# Mutating a nanobody against a polymerase nucleotidyl transferase domain

The binder covered a largely helical surface, where leucines, an alanine and a threonine lay among acidic side chains. That surface belonged to a polymerase nucleotidyl transferase domain-containing protein from the Bacteroidota/Chlorobiota group. All structures and binding outcomes here came from computation, not from measurement.

Target sequence: MTKTDVIDRIRAHEADLRQLGLRSLMLFGSMARGTATPASDVDFLYEFEENEATLEHFLELKALLETLLGCSVDLVSNRYASPHFRRSIRGQLERVL

Starting nanobody (VHH): QVQLQESGGGLVQAGGSLRLSCAASGSVSSGYIFGWYRQAPGKQRELVAVIFLTATNYADSVKGRFTISRDNAKNTVYLQMDSLRPEDTAVYYCNAYSLLNSGRKYWGQGTQVTVSS

This is the structural model for those sequences.
């Protein structure tokens, strides 16, 4: 599955994602850099709308993405990501939503 | 608790079609992930299709031939199987996974699908 395939599949289900309260979703990591292997997780930086960051919405977001992509995903909160983490992924962010 | 009851299996000629049903009883909400698995004799159980909300995914071996769908009003998940091949012969199992109930998985009893050449 290519980066373009990932983005297109997720965008096709934008309405479901927005209904979970998702504000934004960015791709990073090996998939965004073009170095992913079949064993790679797909990495996302996410942010929910205000007051939508519930455990239920997080679990549903993870399940929806894993269902769409057929592989494991890693989710990192944009709101709570450290400055060090942000520097480590600078230049590899790809906007999905 | 969720209980799953599969039906719709049987004998069919290659190129034919079958529709499997998985009736779920109990309090089943949109927060459940449903899947179909199959197990041929001497082989490991394999994922065939999965559905969560409107999102679906399929094993490569069945893409374009099988369709998973869900009718929330009936608490039933379907597997429409078209263009059946002898290699699709297996026991098919329905599975449900609750996101909010400690990730507990529920399984049906299975239904036999036999595709003759």
């Amino acid at each position: 599955m290519t980066k373009t395939d990932v983005i297109d599949r997720i965008r096709a289900h934008e309405a479901d994602l927005r209904q979970l309260g998702l504000r934004s979703l960015m791709l990073f990591g090996s998939m965004a850099r073009g170095t992913a292997t079949p064993a790679s997780d797909v990495d996302f930086l996410y942010e929910f709308e205000e007051n939508e960051a519930t455990l239920e919405h997080f679990l549903e977001l993870k399940a929806l993405l894993e269902t769409l992509l057929g592989c494991s995903v890693d989710l990192v909160s944009n709101r709570y990501a450290s400055p060090h983490f942000r520097r480590s992924i600078r230049g590899q962010l790809e906007r999905v939503l | 608790q969720v209980q799953l009851q599969e039906s719709g299996g049987g004998l069919v000629q290659a190129g034919g079609s079958l529709r499997l049903s998985c009736a779920a009883s109990g309090s089943v909400s949109s927060g459940y992930i449903f899947g179909w698995y199959r197990q041929a004799p001497g082989k490991q159980r394999e994922l065939v299709a999965v559905i969560f909300l409107t999102a679906t995914n399929y094993a490569d071996s069945v893409k374009g031939r099988f369709t998973i769908s869900r009718d929330n009003a009936k608490n039933t998940v379907y597997l429409q199987m078209d263009s059946l091949r002898p290699e699709d012969t297996a026991v098919y199992y329905c599975n449900a996974y609750s996101l909010l109930n400690s990730g507990r998985k529920y399984w049906g009893q299975g239904t036999q699908v036999t595709v003759s050449s």

Numbering ran sequentially along each chain, without an antibody scheme. At the start, the binder's CDR2 lay across target Glu60, Ala63, Leu64, Thr67 and Leu68 and reached Arg9 and Asp16, while CDR3 met target Glu56, Leu59 and Ala63. Each step mutated the current lead, the best design up to that point, and was compared with it.

## Step 1: T54S and L100P

T54S trimmed a threonine that touched and hydrogen-bonded to target Asp16, and L100P replaced a leucine resting on target Glu56 and Leu59. Predicted affinity decreased, and the starting design was retained. The variant could not be placed reliably. Either the missing methyl or proline's constraint on CDR3 may have been responsible.

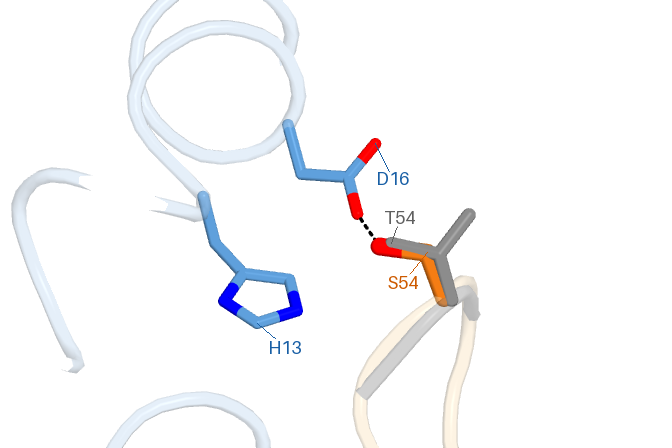
T54S beside target His13 and Asp16, with the old side chain gray, the new one orange and target residues blue. These views use one predicted model apiece and draw its polar contacts as dashes; only those that persist from model to model count as bonds in the text.

## Step 2: G31S and L99Y

G31S added a side chain where CDR1 grazed target Glu60, while L99Y enlarged the CDR3 leucine lying against target Ala63. The pair increased predicted affinity and became the current lead. Binder Ser31 still only grazed the target, but Tyr99 spread over target Leu59, Lys62 and Ala63 and hydrogen-bonded to Glu66. That broader contact plausibly helped, although neither mutation was tested alone.

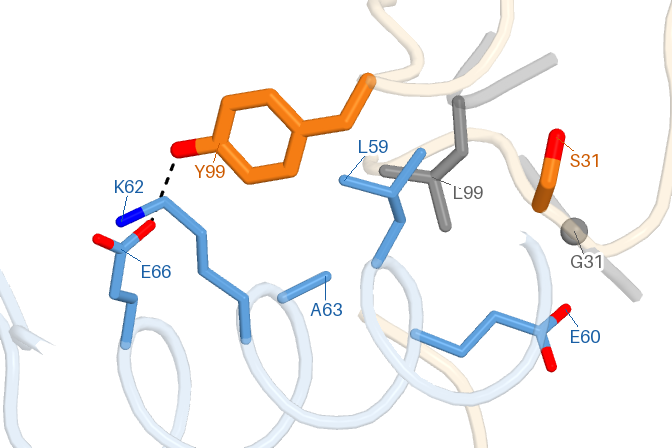
L99Y and G31S with target Leu59, Glu60, Lys62, Ala63 and Glu66.

## Step 3: T54E and Y99R

T54E put an acid in place of the threonine bonded to target Asp16. Y99R put a base in place of the ring contacting target Leu59, Lys62, Ala63 and Glu66. Predicted affinity decreased sharply, and both were dropped. No dependable complex emerged, perhaps because each new charge faced a like one, at target Asp16 and Lys62 respectively.

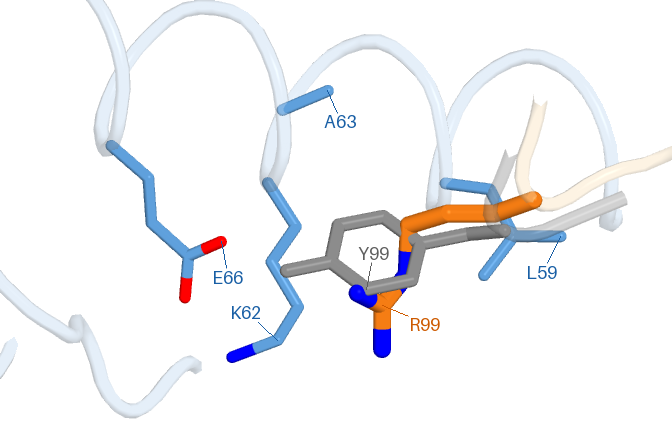
Y99R near target Leu59, Lys62, Ala63 and Glu66.

## Step 4: I33L and N57T

I33L reshaped a CDR1 side chain touching target Ala63, and N57T removed the CDR2 asparagine that hydrogen-bonded to the backbone of target Thr67 and Leu68. A large decrease in predicted affinity left the current lead unchanged. The binding geometry was uncertain, but threonine may have been too short to replace the amide's bonds.

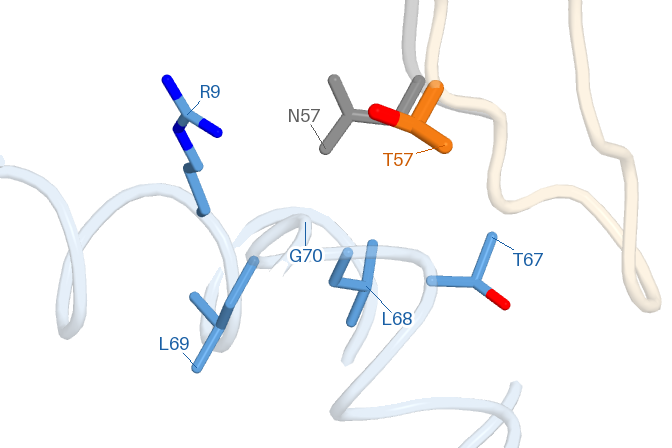
N57T with target Arg9 and Thr67 through Gly70.

## Step 5: S31W

S31W exchanged the small serine at the edge of target Glu60 for tryptophan. Predicted affinity decreased, so serine stayed. The indole made fuller contact with that glutamate, but covering a carboxylate with a mostly nonpolar ring probably cost more in lost hydration than it returned.

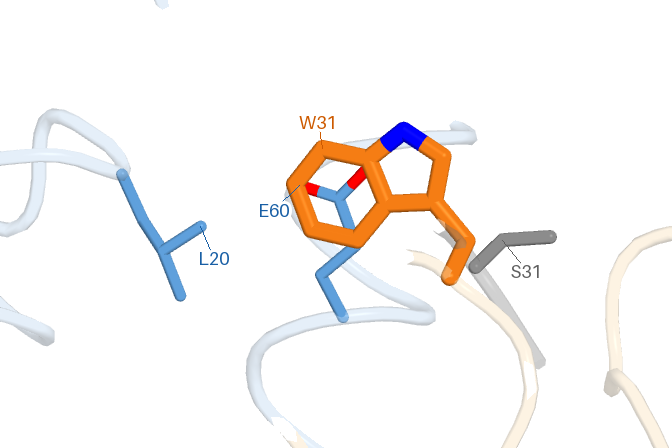
S31W near target Leu20 and Glu60.

## Step 6: F52W and T56I

F52W enlarged the CDR2 ring seated among target Glu60, Ala63, Leu64 and Thr67, and T56I altered a threonine that only brushed target Thr67. Together they decreased predicted affinity greatly and were discarded. The model found no convincing arrangement. Tryptophan may have overfilled the phenylalanine's site, though its effect was not isolated.

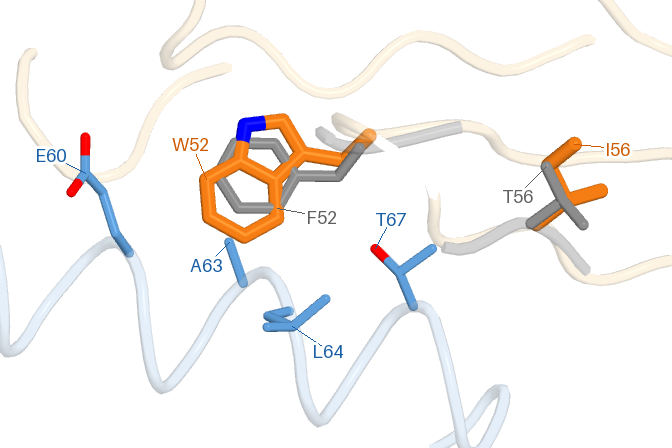
F52W and T56I with target Glu60, Ala63, Leu64 and Thr67.

## Step 7: T54K and A55L

T54K and A55L lengthened neighboring CDR2 residues, the first bonded to target Asp16 and the second tucked against target Thr67 and Leu68. Predicted affinity fell steeply, and neither was kept. The binder's position became uncertain. Although lysine could in principle pair with aspartate, this turn probably sat too close to the target for longer side chains.

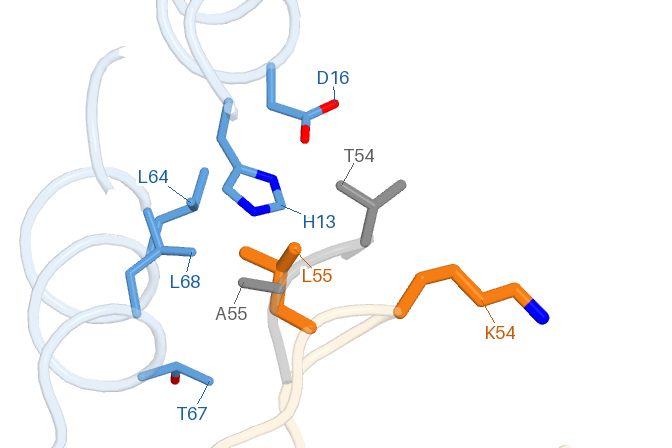
A55L and T54K with target His13, Asp16, Leu64, Thr67 and Leu68.

## Step 8: Y99I and L100M

Y99I removed the tyrosine spanning target Leu59, Lys62, Ala63 and Glu66, and L100M changed the leucine on target Glu56 and Leu59. Predicted affinity increased, and both joined Ser31 in the current lead.

Binder Ile99 now rested against target Leu59 and Glu60, and the methionine kept the leucine's partners. The tyrosine's hydrogen bond was gone, and binder Ile33 left target Ala63, so the contacts alone did not explain the gain. A compact side chain beside a flexible one may have fitted the helix better.

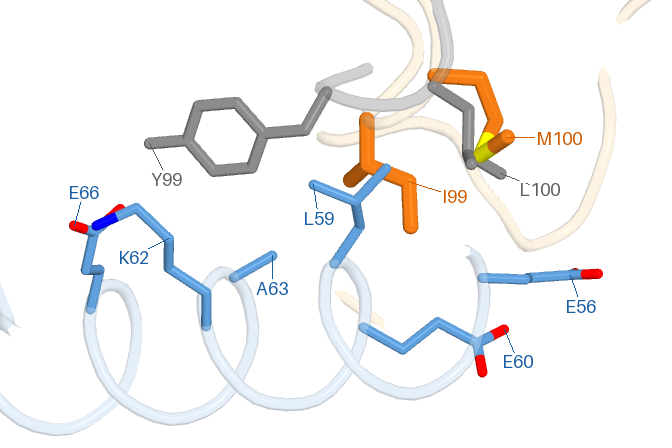
Y99I and L100M along target Glu56, Leu59, Glu60, Lys62, Ala63 and Glu66.

## Step 9: L53G

L53G deleted the CDR2 side chain that leaned on target Leu64. This alone caused a large decrease in predicted affinity, and leucine was retained. Glycine made no lasting contact with the target. The likely costs were the loss of a hydrophobic leucine pairing and a floppier loop.

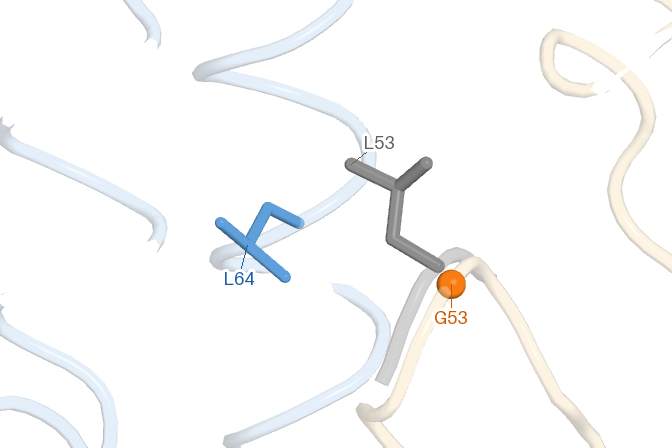
L53G opposite target Leu64.

## Step 10: I99V

I99V took one carbon from the isoleucine touching target Leu59 and Glu60. Predicted affinity increased, making this variant the current lead.

The valine touched only target Leu59, but other contacts shifted. Binder Ser31 gained hydrogen bonds to target Glu56 and Glu60, binder Ile33 returned to target Ala63, and binder Lys63 no longer sat near the like charge of target Arg9. Binder Met100 lost contact with target Leu59. The smaller side chain seemed to let CDR1 settle against the helix.

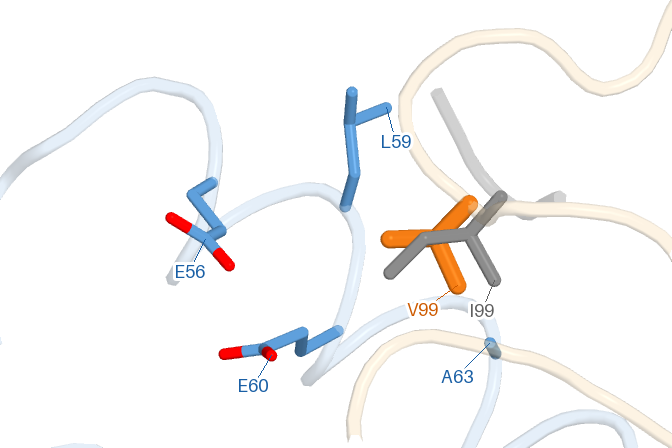
I99V with target Glu56, Leu59, Glu60 and Ala63.

## Step 11: T54I and N57G

T54I replaced a threonine whose hold on target Asp16 now included a backbone hydrogen bond. N57G removed the amide bonded to the backbone of target Thr67 and Leu68. Predicted affinity decreased heavily, and the pair was rejected. No trustworthy placement resulted, plausibly because neither new residue could form side-chain hydrogen bonds.

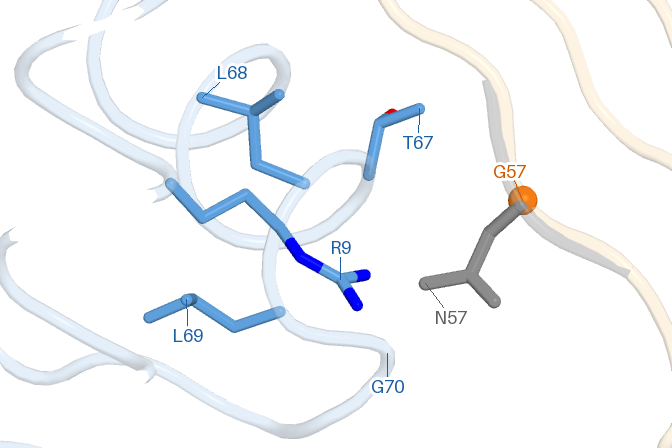
N57G, overlaid on the earlier design's pose, with target Arg9 and Thr67 through Gly70.

## Step 12: I33L and A55I

I33L altered the residue on target Ala63, while A55I enlarged the alanine against target Thr67 and Leu68. The result was a steep decrease in predicted affinity, and the current lead stood.

Binder Ile55 additionally reached target His13 and Leu64, and CDR3 gained contacts, but binder Leu33 only skimmed target Thr67. Binder Leu53 lost target Leu64, and hydrogen bonds to target Glu56 and Asp16 were partly lost. The added bulk may have displaced more useful interactions.

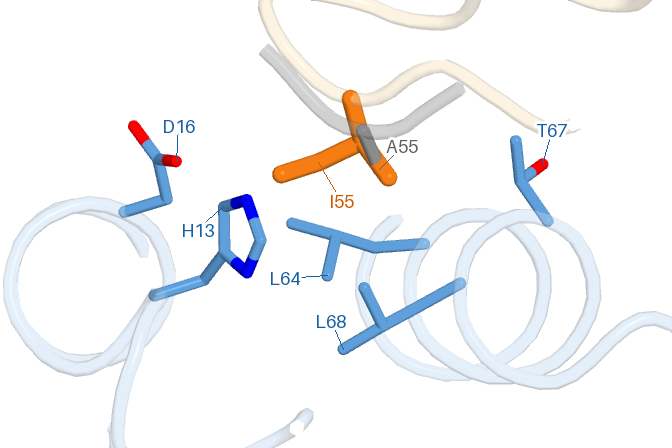
A55I among target His13, Asp16, Leu64, Thr67 and Leu68.

## Step 13: T56H and V99T

T56H changed a residue in faint contact with target Thr67, and V99T introduced a hydroxyl where valine met target Leu59. Predicted affinity dropped markedly, so neither was carried forward. The histidine stayed peripheral, and the new threonine touched target Leu59 and Glu60. Binder Ser31 lost its glutamate bonds and Thr54 its backbone bond. A polar group beside leucine may have unsettled the fit, though histidine could have contributed.

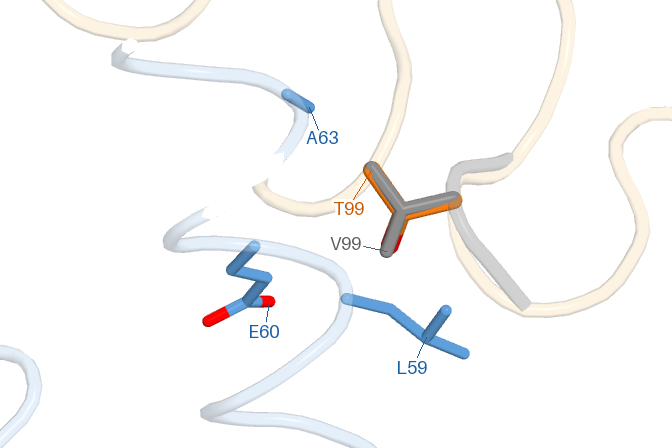
V99T beside target Leu59, Glu60 and Ala63.

## Step 14: A55P

A55P substituted proline for the alanine nestled against target Thr67 and Leu68. Predicted affinity decreased greatly, and alanine remained. With no reliable complex to inspect, the likeliest reason was that proline's restricted backbone and missing amide hydrogen distorted the CDR2 turn.

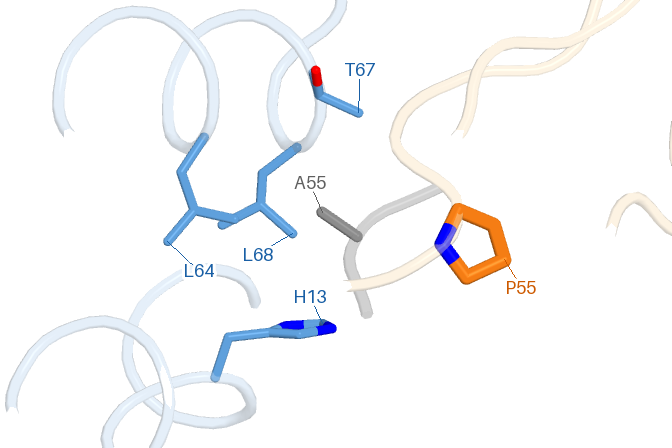
A55P, overlaid on the earlier design's pose, with target His13, Leu64, Thr67 and Leu68.

## Step 15: F52Y and L53V

F52Y added a hydroxyl to the ring on target Glu60, Ala63, Leu64 and Thr67, and L53V shortened the leucine on target Leu64. They decreased predicted affinity and were set aside. The tyrosine kept all those partners except Glu60, while the valine left Leu64 and merely brushed target Asp16. CDR3 gained contacts, but apparently too little to offset the loss of binder Ser31's hydrogen bonds and Ile33's packing.

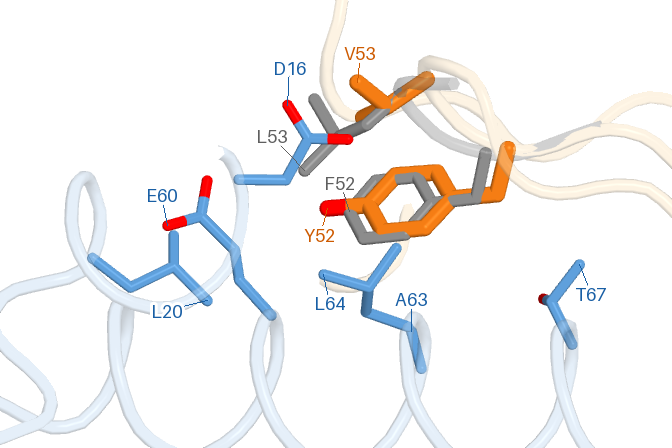
F52Y and L53V with target Asp16, Glu60, Ala63, Leu64 and Thr67.

## Step 16: L53V and V99M

L53V shortened the partner of target Leu64, and V99M lengthened the partner of target Leu59. A sharp decrease in predicted affinity ruled the pair out. Binder Val53 again missed target Leu64, while the methionine stretched across target Leu59, Lys62 and Ala63. Binder Ser31's glutamate bonds and Thr54's backbone bond disappeared, suggesting that wider CDR3 coverage could not compensate for poorer seating elsewhere.

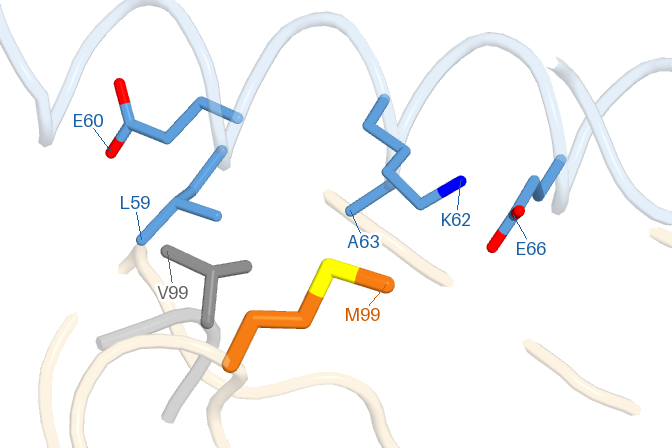
V99M with target Leu59, Glu60, Lys62, Ala63 and Glu66.

## Step 17: I33F

I33F placed an aromatic ring where isoleucine met target Ala63. Predicted affinity decreased strongly, and isoleucine was kept. The ring still touched that alanine, and binder Met100 regained target Leu59. However, binder Phe52 lost target Thr67, and binder Asn57 lost its bond to the target Leu68 backbone. The larger CDR1 residue probably nudged CDR2 out of place.

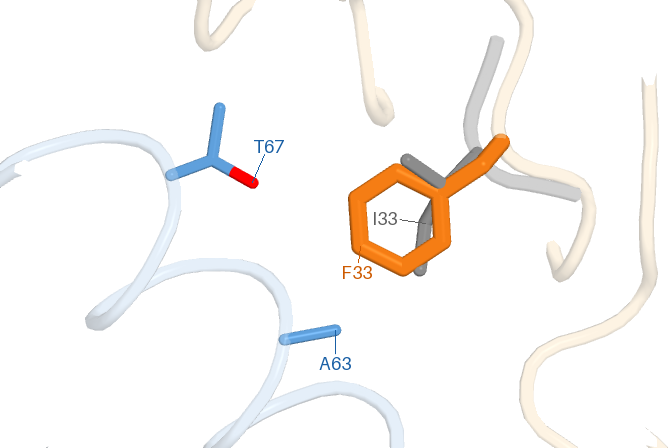
I33F near target Ala63 and Thr67.

## Step 18: S31I and M100I

S31I removed the hydroxyl bonded to target Glu56 and Glu60, and M100I put a branched residue where methionine lay on target Leu55 and Glu56. Predicted affinity fell a long way, and both were discarded. Binder Ile31 found no stable partner, and Ile100 kept only target Glu56. Binder Ile33 and Asn57 also lost contacts, although Val99 reached target Glu60. Lost hydrogen bonding and shorter reach could both have mattered.

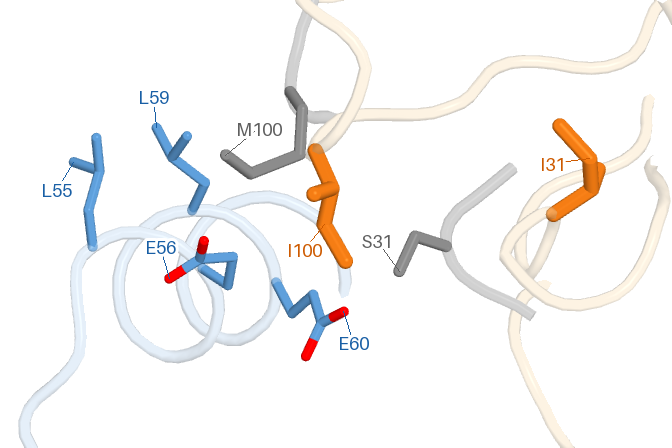
M100I and S31I with target Leu55, Glu56, Leu59 and Glu60.

## Step 19: F52I and V99I

F52I removed the ring covering target Glu60, Ala63, Leu64 and Thr67, and V99I restored isoleucine beside target Leu59. Predicted affinity decreased sharply, leaving the current lead in place. No clear binding mode was found. Isoleucine had already fared worse than valine at binder position 99, and losing the broad aromatic face probably added to the cost.

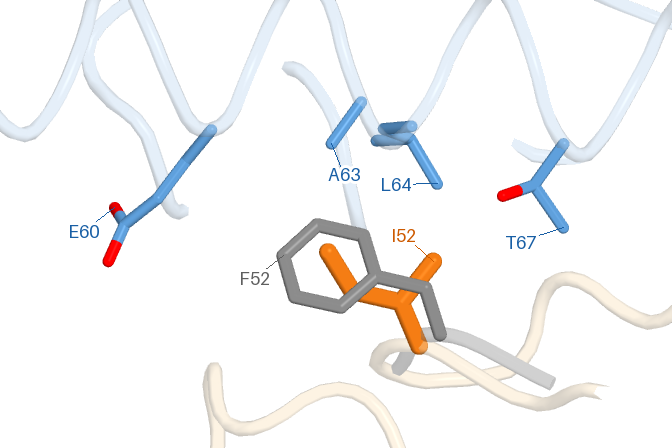
F52I with target Glu60, Ala63, Leu64 and Thr67.

## Final design: G31S, L99V and L100M

The best design came from step 10, and its predicted affinity was far higher than that of the starting nanobody. Its interface was modelled with confidence, and its CDR2 sequence was unchanged.

Final sequence: QVQLQESGGGLVQAGGSLRLSCAASGSVSSSYIFGWYRQAPGKQRELVAVIFLTATNYADSVKGRFTISRDNAKNTVYLQMDSLRPEDTAVYYCNAYSVMNSGRKYWGQGTQVTVSS

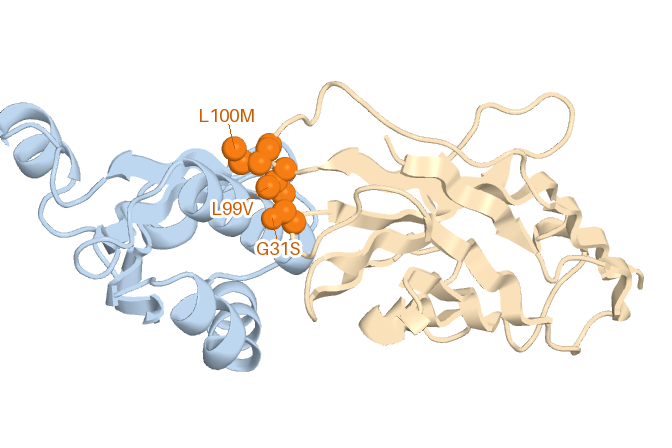
The whole final complex, with the target pale blue, the binder pale orange and the side chains changed by G31S, L99V and L100M as orange spheres.

## What this target wanted from a binder

The predictions favored a closely fitted hydrophobic center with hydrogen bonds around it. Binder Phe52 supplied an aromatic face, Leu53 reached target Leu64, and the small Ala55 fitted against target Thr67 and Leu68. Binder Ile33 and Val50 supported this patch at target Ala63 and Thr67 respectively. Short polar residues served as anchors: binder Thr54 for target Asp16, binder Asn57 for the backbone at the end of the target helix, and binder Ser31 for target Glu56 and Glu60. In CDR3, the favored pairing was a small, nonpolar Val99 on target Leu59 and a flexible Met100 on target Leu55 and Glu56.

Single mutations argued against large aromatics at binder positions 31 and 33, glycine at 53 and proline at 55. Paired mutations suggested, less directly, avoiding bulk at 55, threonine or arginine at 99, and replacement of Phe52, Thr54 or Asn57. Extra contact at one position generally did not raise predicted affinity when it came at the expense of the surrounding anchors.